Reading an antibody interface with elongation factor Tu

The starting design is an antibody Fv modelled against strands and loops of bacterial elongation factor Tu, the protein that delivers aminoacyl-tRNA to the ribosome. All structures and outcomes here come from computation, not experiment.

Target sequence: MSSDIININAKLTLYTKENGGRETGIGTGYRPNHVMEYLPNSTDFPTTYIGQIDFEKDRIYPGETENVKIMFLRHQNIEELLKKGRIWWIHEGTRKIGEAEVLEILSE

Starting design: VH: QVQLVQSGAEVKKPGASVKVSCKAFGYTSTSDFMHWVRQAPGQGLEWVGWINFKNGNTNYAQKFQGRVTMTRDTSISTAYMELSRLRSDDTAVYYCARGKGSFLNSPIWGQGTMVTVSS VL: DIQMTQSPSSVSASVGDRVTIACRASEYKSNLVNWYQQRPGKAPQLLIYAASYLQSGVPSRFSGSGSGTDFTLTINSLQPEDFATYYCQQLDHQDVTFGGGTKLEIK

The two are predicted to dock like this:
């Protein structure tokens, strides 16, 4: 039985509405677009990755920073990009709404 | 082996409410989310929402906000979907489904519950 | 929020044919697009997840592709058991959205 998910602990920061973030908070199970790098010298939007964000609080609001668990689908070739201390960006489509940092790769 | 068993068919009048249950048998550690999807006769699939079994948090499709309530009873591994102020276009088969997180990957589906709303 | 427009709504084909079914998203999205097969009276069954990955136990004649806004399901060399209704599904952000479905009928 093979696992098709990778779990990490991450530090998530949602930008304020004034800095381009969401108007409302997020709930656990949220599946934003994860952008690991932007394409230099291109107008094309970069590859996005799929990961569900989970946390114990009821909601995380724009402007807050929280420790979260993120579950990624493994079949995205993302494993080599997930290293402790890696920073990446959180989008809804082309709109950048926050950032995250890998705290720990979970063995499960 | 994971199995989802739903409550039996219901016949309701317009204006009433219906509560469908979905009991999980077997073990899984990969998903706390139970989705509800409906299908009207001869029509396509329509997502109603999900409930997180662990903490009771819900997310409903906008169309159902204010009319649907999803709950769970962890002691009997059962999720519930209640739809109020029923109208004839709520006639459908209602499915529960469980996948990997909120992704609904590798889903296990219940058998479906026919809800008929008629006067 | 993201709408999925599925086409065609129906298609007639013969055993052995190749069929392609399309879904177009209303805005740029991730590759989190799933494809389902549904036979009459049965629950839907997952074929493809994340646009292009074949679900375990699904025959290799099924394949998926696409990114951004345009996603396709291809069935090579149709078999009698493939005559069913097919749905795409997208799951970006918080909601889940299905395409309208494609009924594949024997010619």

Binder residues carry H: for the heavy chain or L: for the light, numbered sequentially along each; target residues have no prefix. In CDR-H3, H:Phe103 lies against a patch including Ile50, Met71 and Leu73. CDR-L3 hydrogen-bonds to Arg31 and Asn33, while CDR-L1 meets Phe45 and Ile50. Each variant is compared with the template, the best design so far.

Q: Would H:Ser102 to Ile make the antibody bind any differently?

A: Yes, far more weakly, by prediction. The serine hydrogen-bonds to Arg31, Gln52 and the Gly29 backbone. Isoleucine is bulkier and has no hydroxyl, which may be why the variant cannot be placed reliably.

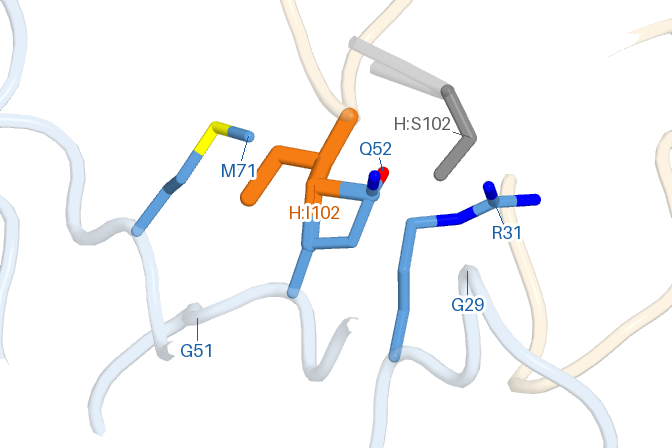
H:Ser102 to Ile near Gly29, Arg31 and Gln52, with the old side chain gray, the new one orange and target residues blue. The close-ups each come from a single predicted structure, whose polar contacts are dashed; a bond that most other predictions lack is treated as absent in the text.

Q: Rank H:Phe103 to Ile against the template: which binds more strongly?

A: The variant is predicted to be stronger and becomes the template. Isoleucine keeps only Gln52 and Met71 of the ring's partners but adds Ile5, and H:Leu104 now reaches Leu73. The smaller side chain may let the loop settle better, despite losing the H:Lys100 salt bridge to Asp4 and the H:Ser102 bond to Gly29.

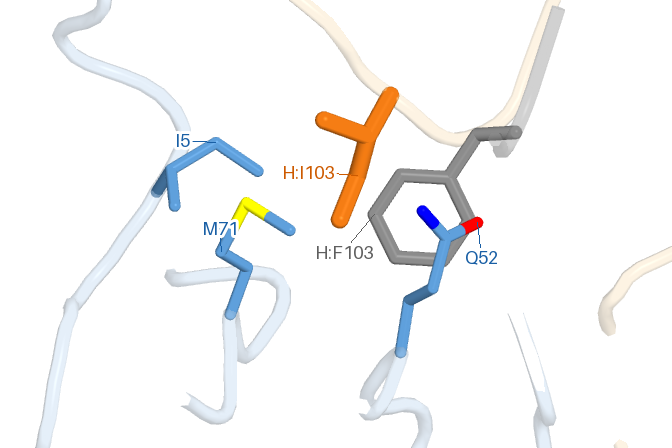
H:Phe103 to Ile near Ile5, Gln52 and Met71, with the earlier binder laid onto the variant's pose.

Q: Which way does L:Ser30 to Arg shift affinity?

A: Downward; predicted affinity drops sharply. Serine only grazes Asn33, Thr48 and Ile50. The variant has no dependable pose, perhaps because arginine lacks room.

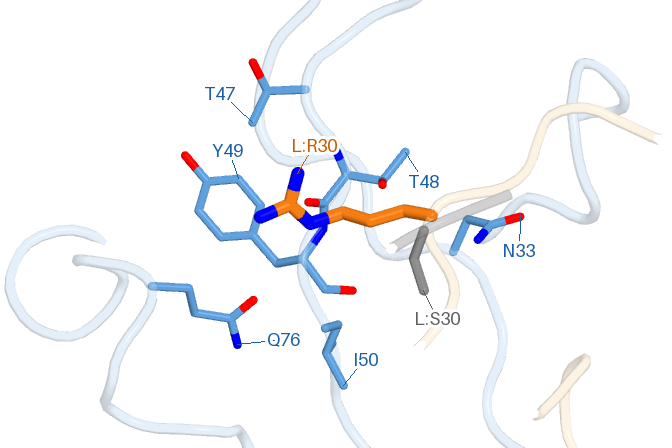
L:Ser30 to Arg, overlaid on the template pose near Asn33, Thr48 and Ile50.

Q: Should I worry about L:His93 to Glu?

A: Yes, binding is predicted to worsen greatly. Histidine bonds to Arg31 through its backbone, hydrogen-bonds to Asn33 and rests against Glu92. No clear binding mode remains, possibly because Glu92 repels the new negative charge.

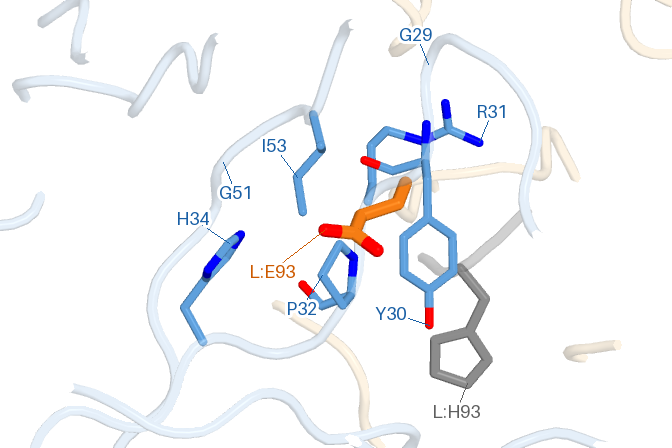
L:His93 to Glu, overlaid on the template pose near Tyr30, Arg31 and Pro32.

Q: Would L:His93 to Gly change binding?

A: Yes, it is predicted to be much weaker, with no settled pose. Glycine removes the side chain that meets Glu92 and may loosen the backbone that pairs with Arg31.

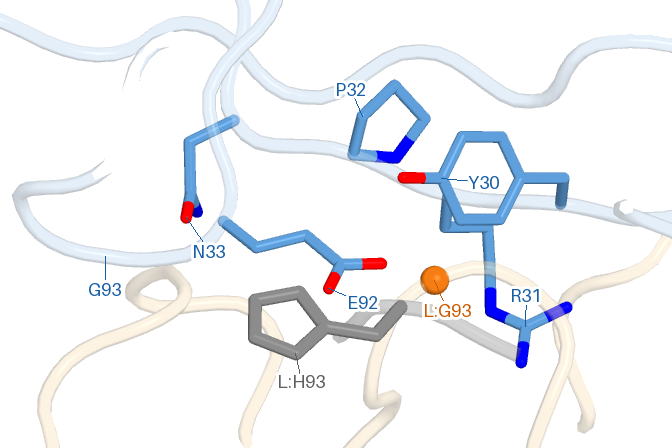
L:His93 to Gly, overlaid on the template pose near Arg31, Asn33 and Glu92.

Q: Which binds more strongly, L:Gln94 to Met or the template?

A: The template, by a wide computed margin. Glutamine contacts Ile26 and Tyr30, hydrogen-bonds to the Gly27 backbone, and bonds to Arg31 through its own backbone. Methionine has similar length but no amide, which may explain the variant's uncertain placement.

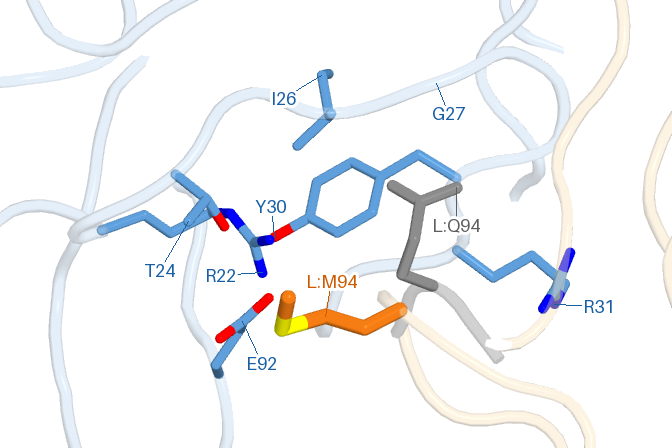
L:Gln94 to Met, overlaid on the template pose near Ile26, Gly27 and Tyr30.

Q: Predict how L:Ser30 to Tyr moves affinity.

A: Downward; a steep fall is expected, and no convincing pose emerges. Like arginine, tyrosine may be too large for the spot beside Asn33 and Thr48.

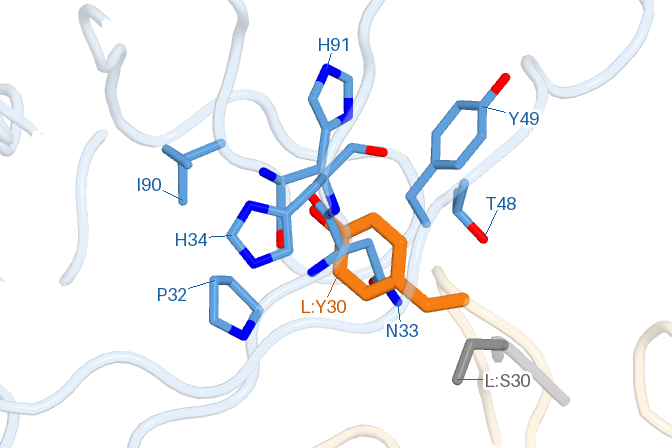
L:Ser30 to Tyr, overlaid on the template pose near Asn33, Thr48 and Tyr49.

Q: Is L:Tyr28 to Trp any cause for concern?

A: Yes, predicted binding is far worse. Tyrosine leans on Phe45, whereas the tryptophan variant cannot be positioned with confidence. Its larger ring may not fit, though this contact alone hardly explains so big a loss.

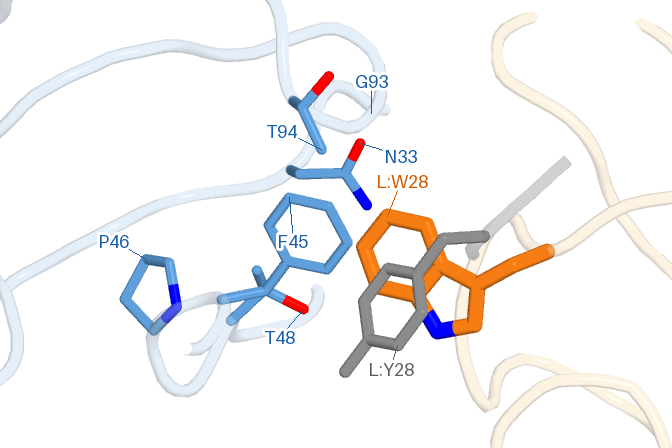
L:Tyr28 to Trp near Phe45, Pro46 and Thr94.

Q: Would L:His93 to Leu make a difference?

A: Yes, modelled binding is much weaker and the pose is unresolved. Leucine supplies bulk, but its side chain cannot hydrogen-bond and probably suits Asn33 and Glu92 poorly.

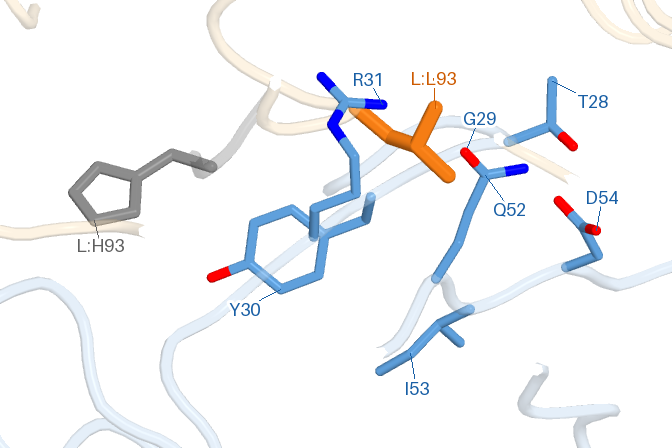
L:His93 to Leu, overlaid on the template pose near Tyr30, Arg31 and Gln52.

Q: How does H:Ile103 to Glu rank against the template?

A: The template is predicted to bind far more strongly. Isoleucine nestles among Ile5, Gln52 and Met71. Burying a charge on this largely nonpolar patch is probably costly, and the variant finds no reliable seat.

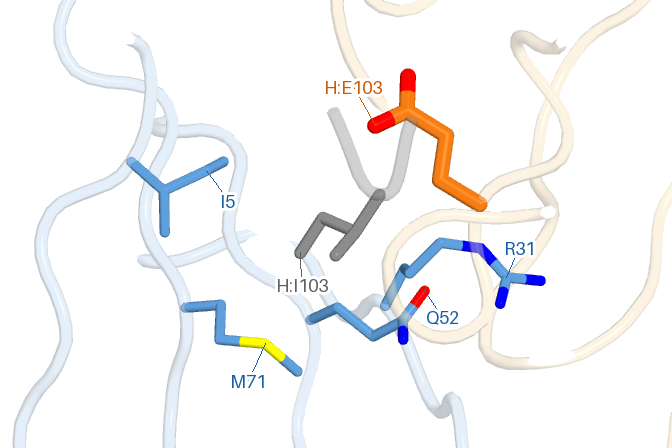
H:Ile103 to Glu, overlaid on the template pose near Ile5, Gln52 and Met71.

Q: In which direction does L:Leu32 to Val move affinity?

A: Downward, by a large predicted amount. Leucine touches Arg31 and Ile50; the shorter valine keeps only Ile50. New contacts form elsewhere, but L:Leu91 and L:Gln94 lose their backbone bonds to Arg31, and L:Asp92 its bond to Asn33. Leucine may therefore help hold CDR-L3 in register.

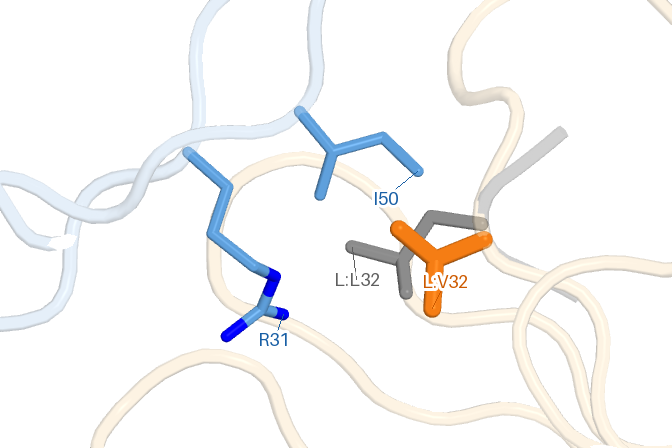
L:Leu32 to Val beside Arg31 and Ile50.

Q: Need I worry about L:Gln94 to Leu?

A: Yes, binding is expected to suffer badly, with no trustworthy pose. Like methionine, leucine has no side-chain group to hydrogen-bond with Gly27, a plausible contributor.

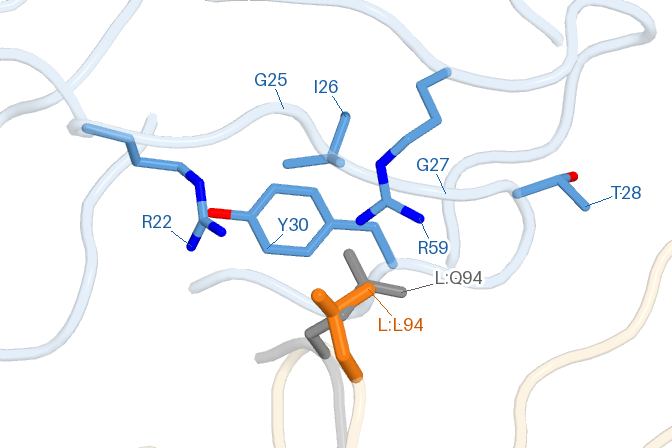
L:Gln94 to Leu near Ile26, Gly27 and Tyr30.

Q: Would H:Phe33 to Tyr alter binding?

A: Yes, it is predicted to be stronger, and the mutation is carried forward. The ring still lies against Thr28, Gly29 and Asp54, and now hydrogen-bonds to Thr28, Asp54 and the Gly29 backbone. The added hydroxyl seems to satisfy polar groups already within reach.

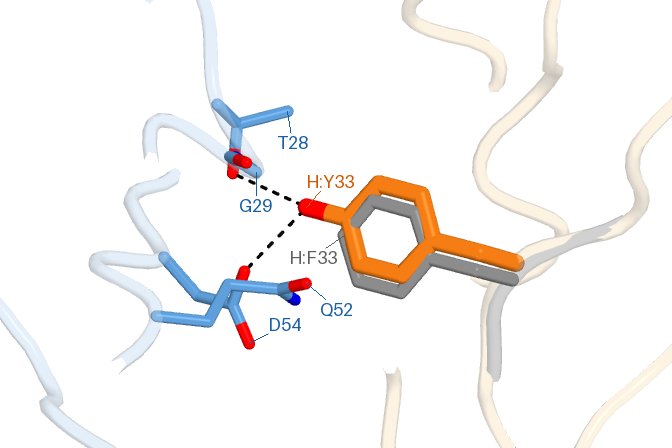
H:Phe33 to Tyr near Thr28, Gly29, Gln52 and Asp54.

Q: Rank L:His93 to Asn against the template.

A: The template is far stronger in the prediction. Asparagine can hydrogen-bond, yet the variant has no well-defined pose. Polarity alone seems insufficient; histidine's ring may matter for the fit against Glu92.

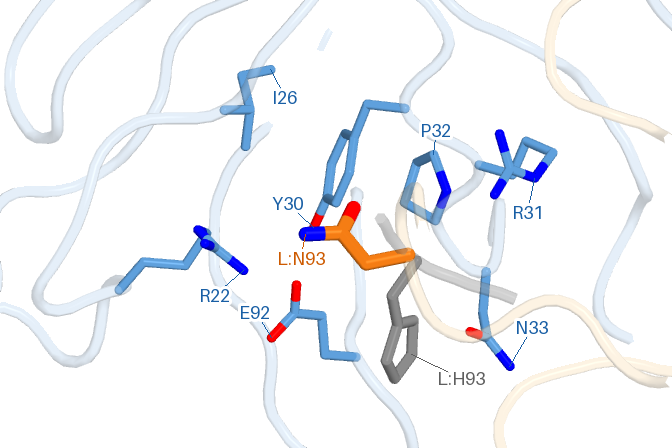
L:His93 to Asn, overlaid on the template pose near Arg31, Asn33 and Glu92.

Q: Predict the direction in which H:Leu104 to Phe shifts affinity.

A: Upward; computed affinity rises, and this variant becomes the template. Leucine contacts Ile50 and Leu73, while phenylalanine also covers Ile5, Gly51, Gln52 and Phe72. The broad ring probably fills this mostly hydrophobic surface better. Among other shifts, H:Tyr33 gains a bond to Gln52, while L:Leu32 and L:Asp95 lose contact with Arg31.

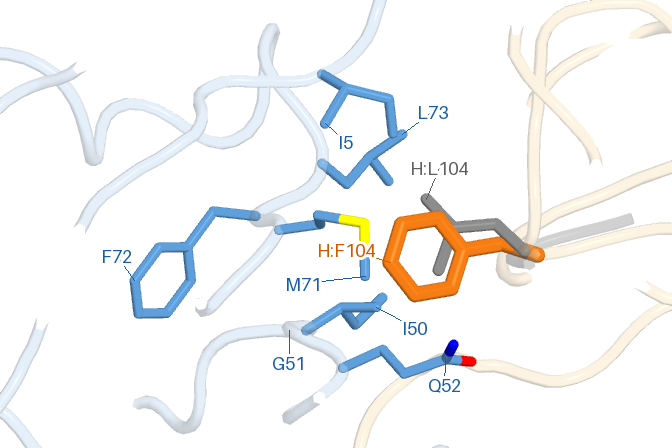
H:Leu104 to Phe near Ile5, Ile50, Phe72 and Leu73.

Q: Should I worry about L:Gln55 to His?

A: No, predicted binding is about the same, and the template stays. Neither residue makes lasting contact with the target from this CDR-L2 position.

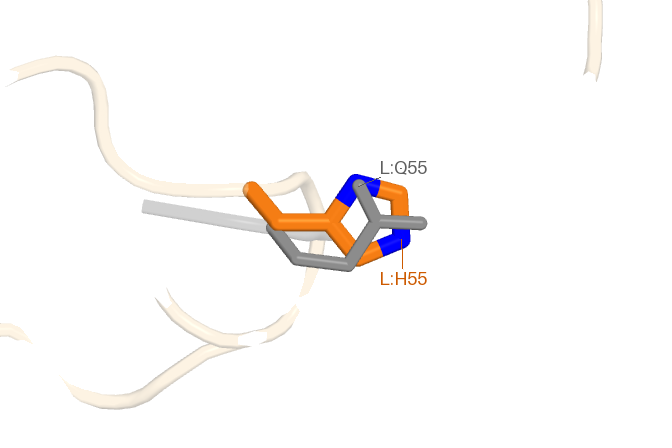
L:Gln55 to His, with no target residue close enough to draw.

Q: Would L:Gln94 to Tyr leave binding any different?

A: Yes, it is predicted to be far weaker. Tyrosine keeps glutamine's contacts with Gly27 and Tyr30, including the Gly27 hydrogen bond, and adds Gly29 and a backbone bond to Arg31. H:Trp50 loses its contact with Gly29, but these changes do not clearly explain the drop.

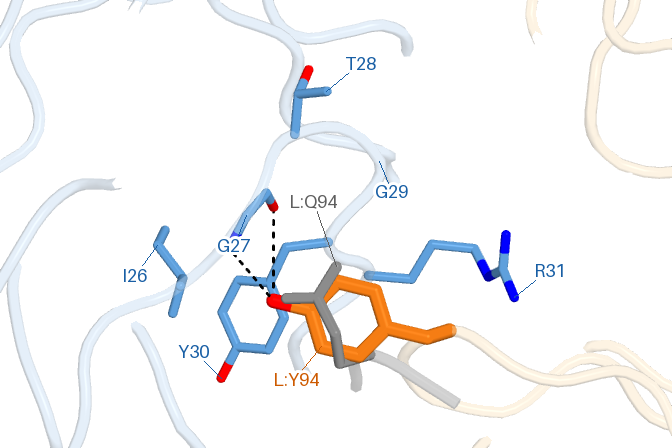
L:Gln94 to Tyr near Gly27, Gly29, Tyr30 and Arg31.

Q: Which binds more strongly, H:Asn57 to His or the template?

A: Neither; they are predicted to be about equivalent, so asparagine stays. Both touch Thr28, and histidine's extra contact with Glu56 appears to add little.

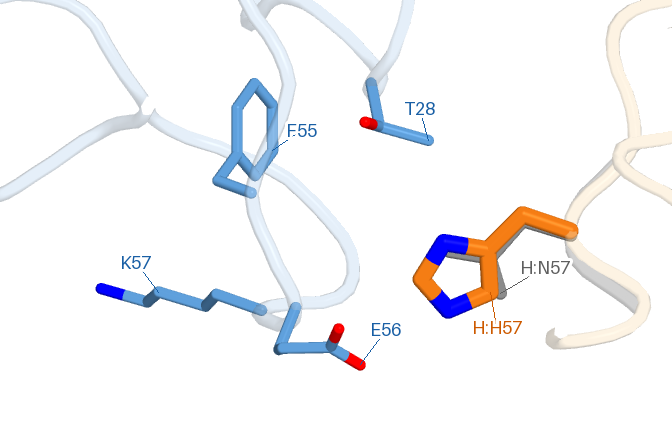
H:Asn57 to His near Thr28 and Glu56.

The best design combines H:Phe103 to Ile, H:Phe33 to Tyr and H:Leu104 to Phe. It has a confidently modelled interface and is predicted to bind far better than the start.

Final design: VH: QVQLVQSGAEVKKPGASVKVSCKAFGYTSTSDYMHWVRQAPGQGLEWVGWINFKNGNTNYAQKFQGRVTMTRDTSISTAYMELSRLRSDDTAVYYCARGKGSIFNSPIWGQGTMVTVSS VL: DIQMTQSPSSVSASVGDRVTIACRASEYKSNLVNWYQQRPGKAPQLLIYAASYLQSGVPSRFSGSGSGTDFTLTINSLQPEDFATYYCQQLDHQDVTFGGGTKLEIK

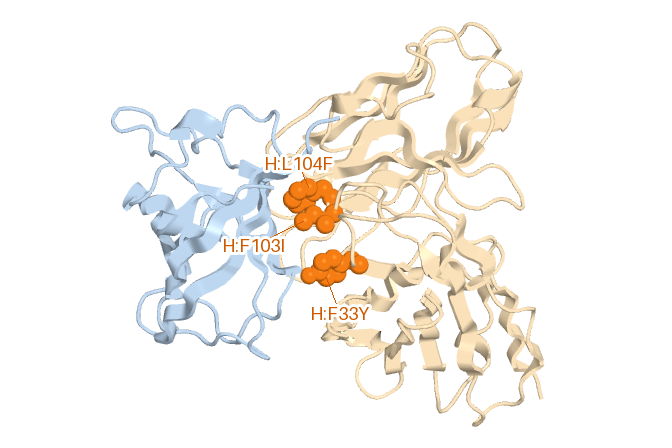
The final complex, with the target pale blue, the binder pale orange and side chains that differ from the start as orange spheres.

On the heavy chain, the predictions favor hydrophobic side chains over the target patch around Ile5, Ile50, Met71 and Leu73: a compact isoleucine at H:103 and a broad phenylalanine at H:104. At H:33 they favor a tyrosine, which hydrogen-bonds to Gln52 and Asp54 in the final model. Serine is preferred to isoleucine at H:102, though that comparison comes only from the starting design.

On the light chain, they favor preserving the CDR-L3 hydrogen bonds to Arg31 and Asn33, with L:His93 against Glu92 and L:Gln94 against Gly27 and Tyr30. In CDR-L1 they favor L:Tyr28 on Phase45, L:Leu32 on Ile50 and a small residue at L:30. They argue against a negative charge at H:103, bulk at L:30, and every replacement tried at L:93 and L:94, even one that adds contacts.